# Substitutions in a minibinder against a bacterial thioredoxin family protein

The binder covers a patch of a bacterial thioredoxin family protein formed by a short helix and nearby loops. The helix presents a phenylalanine and several alanines, with acidic residues alongside, while the loops offer an isoleucine, two threonines and backbone groups available for hydrogen bonding. All structures and changes in binding described here are computed, not measured in the laboratory.

Target sequence: MALFGKKKTTSCCCGDCCETEKQEVCGARVKVLGGGCAKCLQLEANAKAALEQLGMDTAIEHVTDFAEIAAFGVITTPGLVVDGKVVAYGKVLKVEEIIKILQEEKE

Starting binder, 86 residues: SEEEDEVMRILKAQDPEYAGMFKAFLRVRRERKAAGGKMSAKDEKIYANLKLSLRYMIRELEEALGADNPDVRKVKRVVDRLIAQQ

The binder engages this surface through its helices 2 and 3. Every substitution is in the binder, and each variant is compared with its parent, the best design up to that point.

## 1. Positions 17 and 53

This variant has methionine in place of Glu17 and arginine in place of Ser53. Glu17, in helix 2, hydrogen-bonds to the target's Thr77 and Gly35 backbone and touches Cys37 and Phe66. Ser53, in helix 3, bonds to the target's Ile75 backbone. The prediction is a large regression from the parent. No reliable binding pose emerges, possibly because methionine cannot replace the glutamate's hydrogen bonds and arginine crowds a close contact.

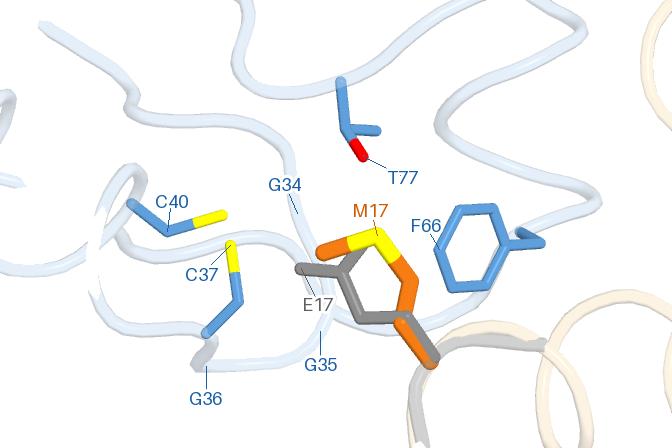
Methionine in place of Glu17, laid onto the parent's pose near target Gly35, Cys37, Phe66 and Thr77, with the old side chain gray, the new one orange and target residues blue. Throughout, dashed lines are the polar contacts of just the one model drawn; the text counts only contacts that most of the models share.

## 2. Positions 20 and 53

Asparagine appears in place of both Gly20, which grazes target Phe66, and Ser53, which lies against target Ile75. As far as predicted binding goes, the pair is detrimental. The binder cannot be placed with confidence, and one or both sites may lack room for a larger side chain.

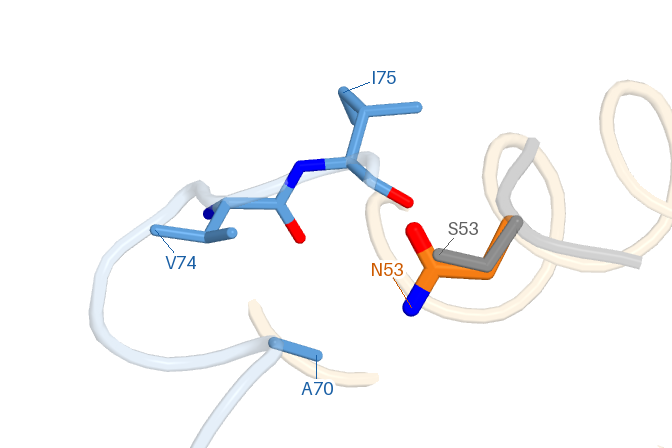
Asparagine in place of Ser53, with target Ala70, Val74 and Ile75.

## 3. Positions 4 and 21

The substitutions are alanine in place of Glu4, off the interface in helix 1, and tyrosine in place of Met21, which rests on target Phe66 from helix 2. Once the binder acquires both, the complex is predicted to be more stable, and this variant becomes the parent.

Tyr21 keeps the Phe66 contact, reaches target Ile75, Thr76 and Thr77, and hydrogen-bonds to the backbone of Val74 and Thr76. Its ring and polar hydroxyl plausibly suit a site between an aromatic residue and exposed backbone. That gain appears to outweigh the packing lost by binder Asn49 and Leu52 on target Ile75, and by binder Leu50 on target Phe66, although the tyrosine is not tested alone.

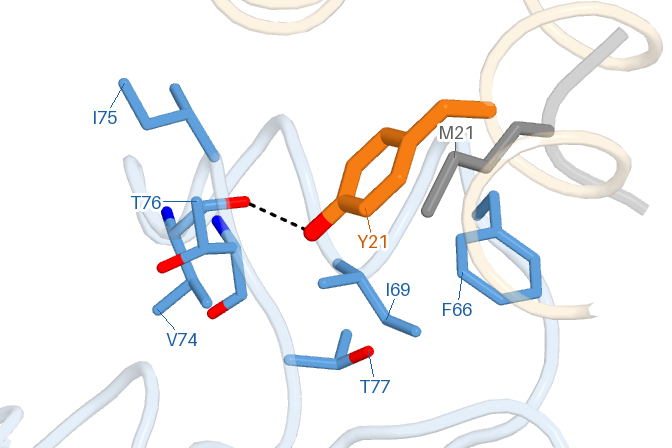
Tyrosine in place of Met21, with target Phe66, Ile69 and Val74 through Thr77.

## 4. Positions 17, 49 and 53

This variant carries aspartate in place of Glu17 and of Asn49, and alanine in place of Ser53. The old residues hydrogen-bond to the target backbone at Gly35, Ala70 and Ile75, respectively. The set is expected to weaken the complex. Asp17 keeps its hydrogen bonds but leaves target Cys37, Asp49 and Ala53 retain only packing, and binder Tyr21 loses hold of target Thr76. The missing backbone bonds are a likely cause.

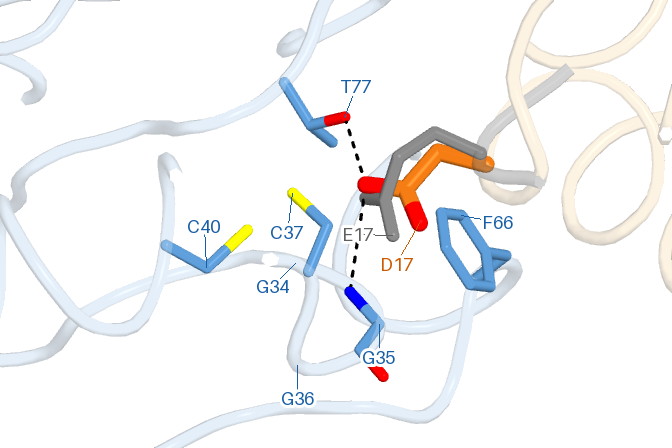
Aspartate in place of Glu17, with target Gly35, Cys37, Phe66 and Thr77.

## 5. Positions 17 and 80

Aspartate in place of Glu17, the partner of target Gly35 and Thr77, comes with leucine in place of Asp80, off the interface in helix 4. Assessed against the target, the variant is predicted to bind about as strongly as the parent, which is retained. Asp17 reproduces the glutamate's contacts, suggesting that the shorter acid reaches far enough.

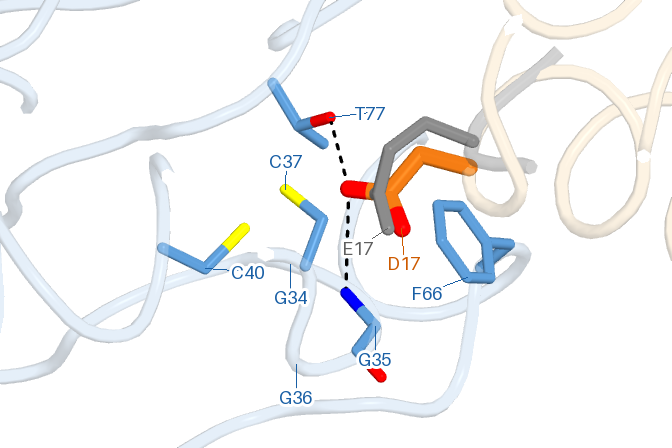
Aspartate in place of Glu17, beside target Gly35, Cys37, Phe66 and Thr77.

## 6. Positions 12, 14 and 17

Arginine stands in place of Lys12 and of Gln14, helix 1 residues with no lasting target contact, and aspartate in place of Glu17, which touches target Gly35, Cys37, Phe66 and Thr77. The computed result is an improvement on the parent, and all three are carried forward. Asp17 keeps both hydrogen bonds but loses target Cys37, the arginines stay off the interface, and binder Leu52 regains target Ile75. These small shifts do not clearly explain the gain.

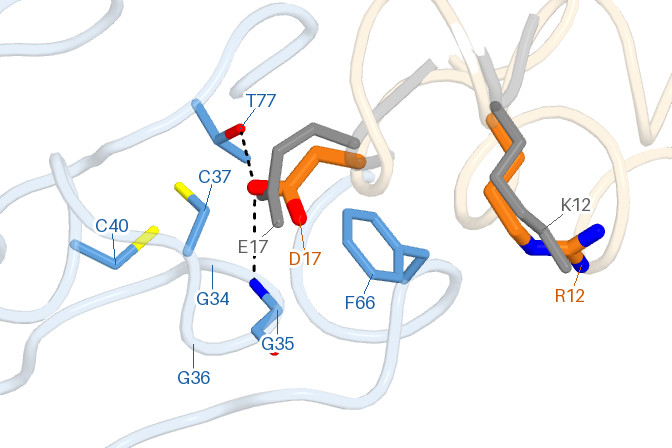
Aspartate in place of Glu17 and arginine in place of Lys12, with target Gly35, Cys37, Phe66 and Thr77.

## 7. Positions 48 and 51

Helix 3 receives arginine in place of Ala48 and methionine in place of Lys51, where neither old residue steadily touches the target. For modelled binding, the pair is roughly neutral, and the parent stays. The new side chains do not engage the target either.

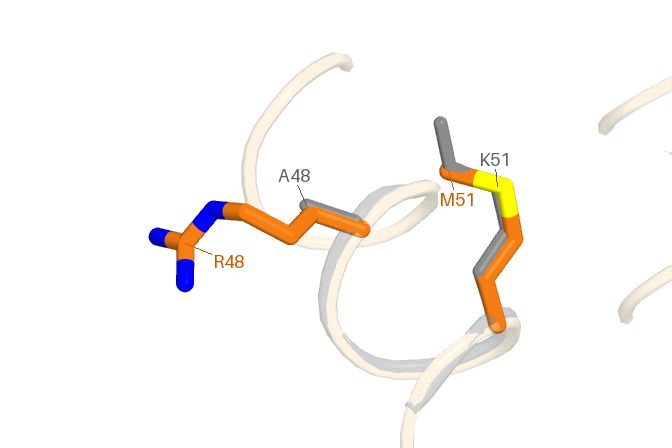
Arginine in place of Ala48 and methionine in place of Lys51, with no target residue close enough to draw.

## 8. Positions 20, 21 and 24

Helix 2 receives isoleucine in place of Gly20, histidine in place of Tyr21 and methionine in place of Ala24. All three old residues border target Phe66, and Tyr21 also contacts target Ile69 and the Val74–Thr77 loop. With these substitutions, the complex is predicted to be far less stable. No dependable pose is found. Added bulk around Phe66 and loss of the tyrosine may both contribute.

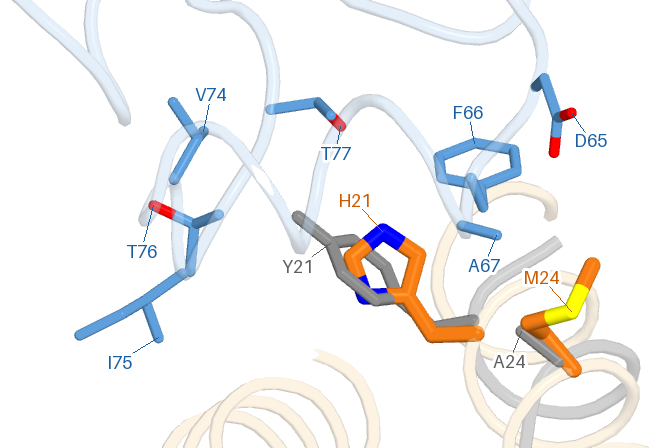
Histidine in place of Tyr21 and methionine in place of Ala24, with target Asp65 through Ala67 and Val74 through Thr77.

## 9. Positions 21, 33 and 56

This variant has methionine in place of Tyr21, arginine in place of Lys33 and histidine in place of Tyr56. Both tyrosines touch target Thr76, whereas Lys33 has no regular partner. The combination is expected to weaken the complex. Met21 reaches only target Phe66, and Arg33 stays free. His56 meets target Ile75 and Thr76, and binder Leu50 regains target Phe66, but this apparently cannot replace Tyr21's grip on the loop.

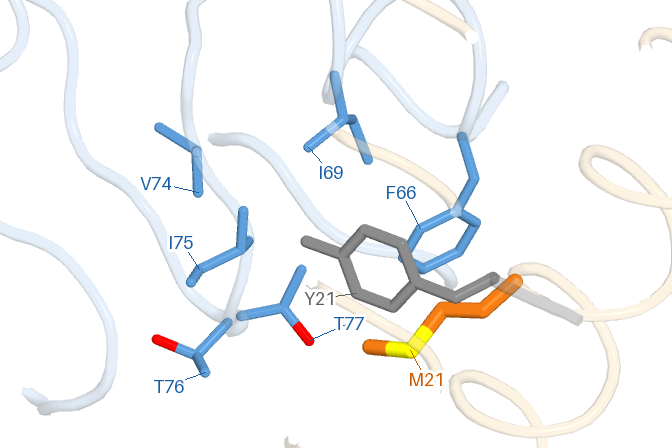
Methionine in place of Tyr21, with target Phe66, Ile69 and Val74 through Thr77.

## 10. Positions 2 and 42

Glycine appears in place of Glu2 in helix 1, and arginine in place of Lys42 in helix 3. Neither old residue contacts the target consistently. The variant is predicted to bind more strongly than the parent and replaces it. Arg42 forms a salt bridge with target Glu68, perhaps because its broad guanidinium group reaches the acid more readily than lysine does. This is the likelier source of the gain, though Gly2 may contribute.

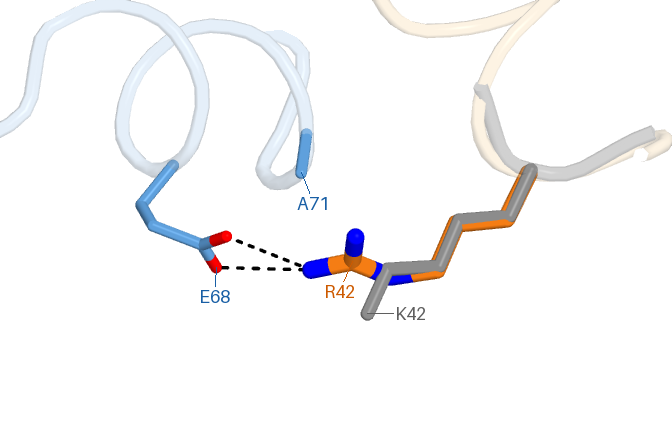
Arginine in place of Lys42, with target Glu68 and Ala71.

## 11. Positions 26, 61 and 74

The substitutions are methionine in place of Leu26 and of Leu61, and phenylalanine in place of Lys74, at noncontacting sites in helices 2, 3 and 4. The prediction is essentially no change from the parent, which is kept. All three new residues remain outside the interface.

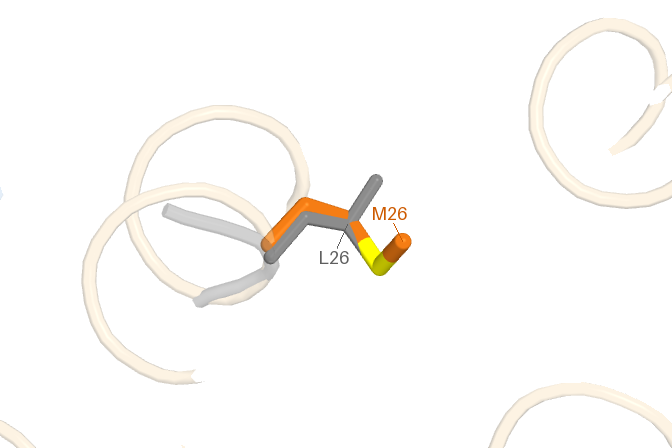
Methionine in place of Leu26, with no target residue close enough to draw.

## 12. Positions 20, 27 and 42

This variant carries tyrosine in place of Gly20, alanine in place of Arg27 and glutamate in place of Arg42. Gly20 skims target Phe66, and the arginines pair with target Asp65 and Glu68, respectively. In terms of predicted binding, the set is detrimental. Tyr20 settles against target Gly35 and Phe66, but both salt bridges disappear, which probably outweighs the added packing.

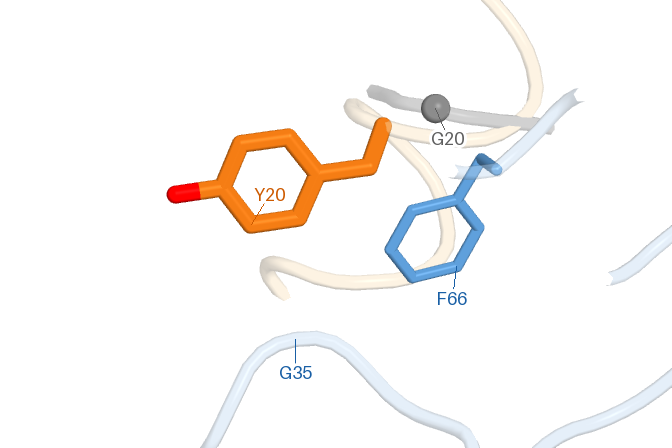
Tyrosine in place of Gly20, with target Gly35 and Phe66.

## 13. Positions 21 and 69

Methionine in place of Tyr21, which spans the target's helix and threonine loop, accompanies histidine in place of Asn69, a binder loop residue off the interface. Given both substitutions, the modelled complex is less stable. Met21 holds only target Phe66, while binder Asn49 picks up target Ile75. Since His69 makes no steady contact, loss of the tyrosine is the probable cause.

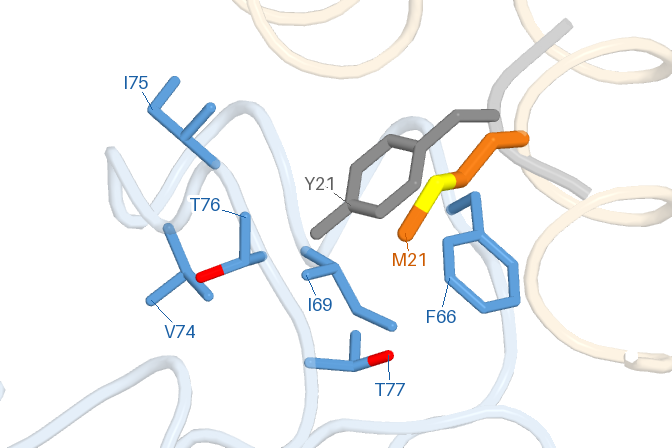
Methionine in place of Tyr21, near target Phe66, Ile69 and Val74 through Thr77.

## 14. Positions 17 and 49

Asparagine stands in place of Asp17, which bonds to target Gly35 and Thr77, and tryptophan in place of Asn49, which bonds to the target's Ala70 backbone. The pair is expected to weaken the complex greatly. Asn17 keeps the same contacts. Trp49 lies against target Ala70, Gly73 and Ile75 without the hydrogen bond, and binder Tyr21 loses target Ile69. Trading a backbone bond for bulk may be responsible, but the lost charge at position 17 could also matter.

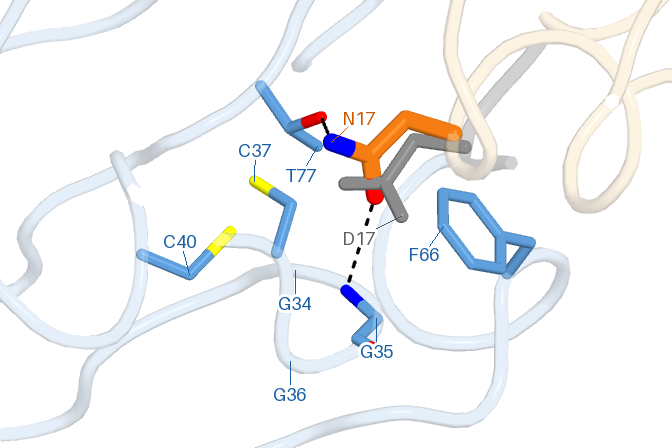
Asparagine in place of Asp17, with target Gly35, Cys37, Phe66 and Thr77.

## 15. Positions 21, 24 and 49

This variant has threonine in place of Tyr21 and valine in place of Ala24, both neighbors of target Phe66, plus phenylalanine in place of Asn49, the partner of target Ala70. It is predicted to bind far less strongly than the parent. On the target, Thr21 scarcely reaches Phe66, Val24 adds Ala67, and Phe49 covers Ala70, Gly73 and Ile75. The new nonpolar contacts seem unable to offset the lost tyrosine packing and backbone hydrogen bonds.

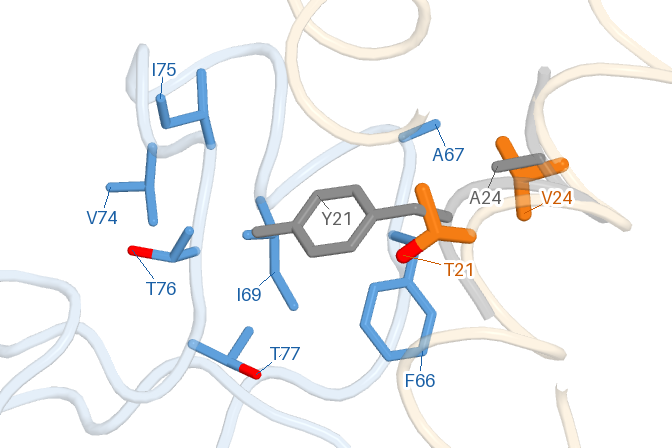
Threonine in place of Tyr21 and valine in place of Ala24, with target Phe66, Ala67, Ile69 and Val74 through Thr77.

## 16. Positions 21 and 80

Methionine in place of Tyr21, which bonds to target Val74 and Thr76, is paired with glutamate in place of the noncontacting Asp80. As far as computed binding goes, the pair is detrimental. Met21 touches only target Phe66, and Glu80 remains off the interface. Binder Asn49 and Leu50 regain target Ile75 and Phe66, respectively, which appears to be too little compensation for the tyrosine.

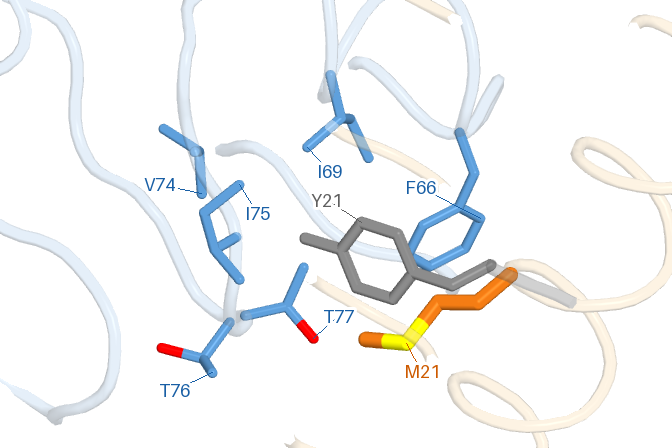
Methionine in place of Tyr21, beside target Phe66, Ile69 and Val74 through Thr77.

## 17. Positions 31 and 51

Methionine appears in place of Glu31 in helix 2 and of Lys51 in helix 3, neither of which has a persistent target contact. With both, the complex is predicted to be about as stable as before, and the parent stands. Neither methionine engages the target.

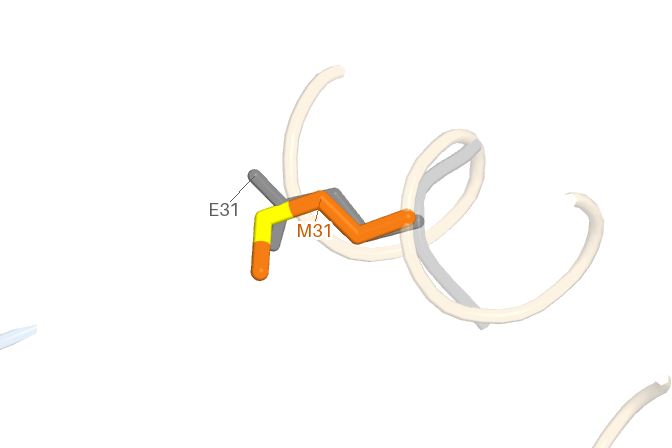
Methionine in place of Glu31, with no target residue close enough to draw.

## The best design and what the target favors

Variant 10 is the best overall, with a confidently modelled interface and far better predicted binding than the start. It carries Gly2, Ala4, Arg12, Arg14, Asp17, Tyr21 and Arg42.

Final binder: SGEADEVMRILRARDPDYAGYFKAFLRVRRERKAAGGKMSARDEKIYANLKLSLRYMIRELEEALGADNPDVRKVKRVVDRLIAQQ

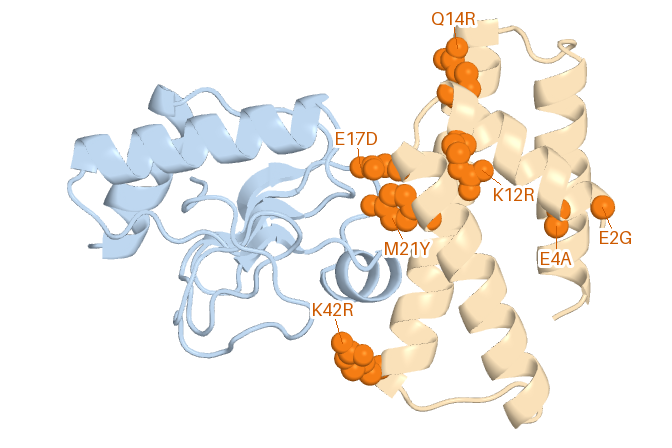
The final complex, with the target pale blue, the binder pale orange and side chains that differ from the start as orange spheres.

The predictions favor a binder that combines packing around target Phe66 and Ile75 with hydrogen bonds to the target backbone. The best-supported choice is tyrosine at binder position 21, which does both. They also favor an acid of either length at 17, asparagine at 49 and serine at 53 for further backbone bonds, and arginines at 27 and 42 opposite target Asp65 and Glu68. Binder Ala24, Ile46, Leu50, Leu52 and Tyr56 supply the surrounding packing.

The predictions disfavor replacing Tyr21, removing the salt bridges, and trading the small polar residues at 49 and 53 for bulky or nonpolar ones. Variants that enlarge Gly20 or Ala24 also fare poorly, though all these preferences are inferred from combined substitutions. Changes confined to positions that stay off the interface leave predicted binding about the same.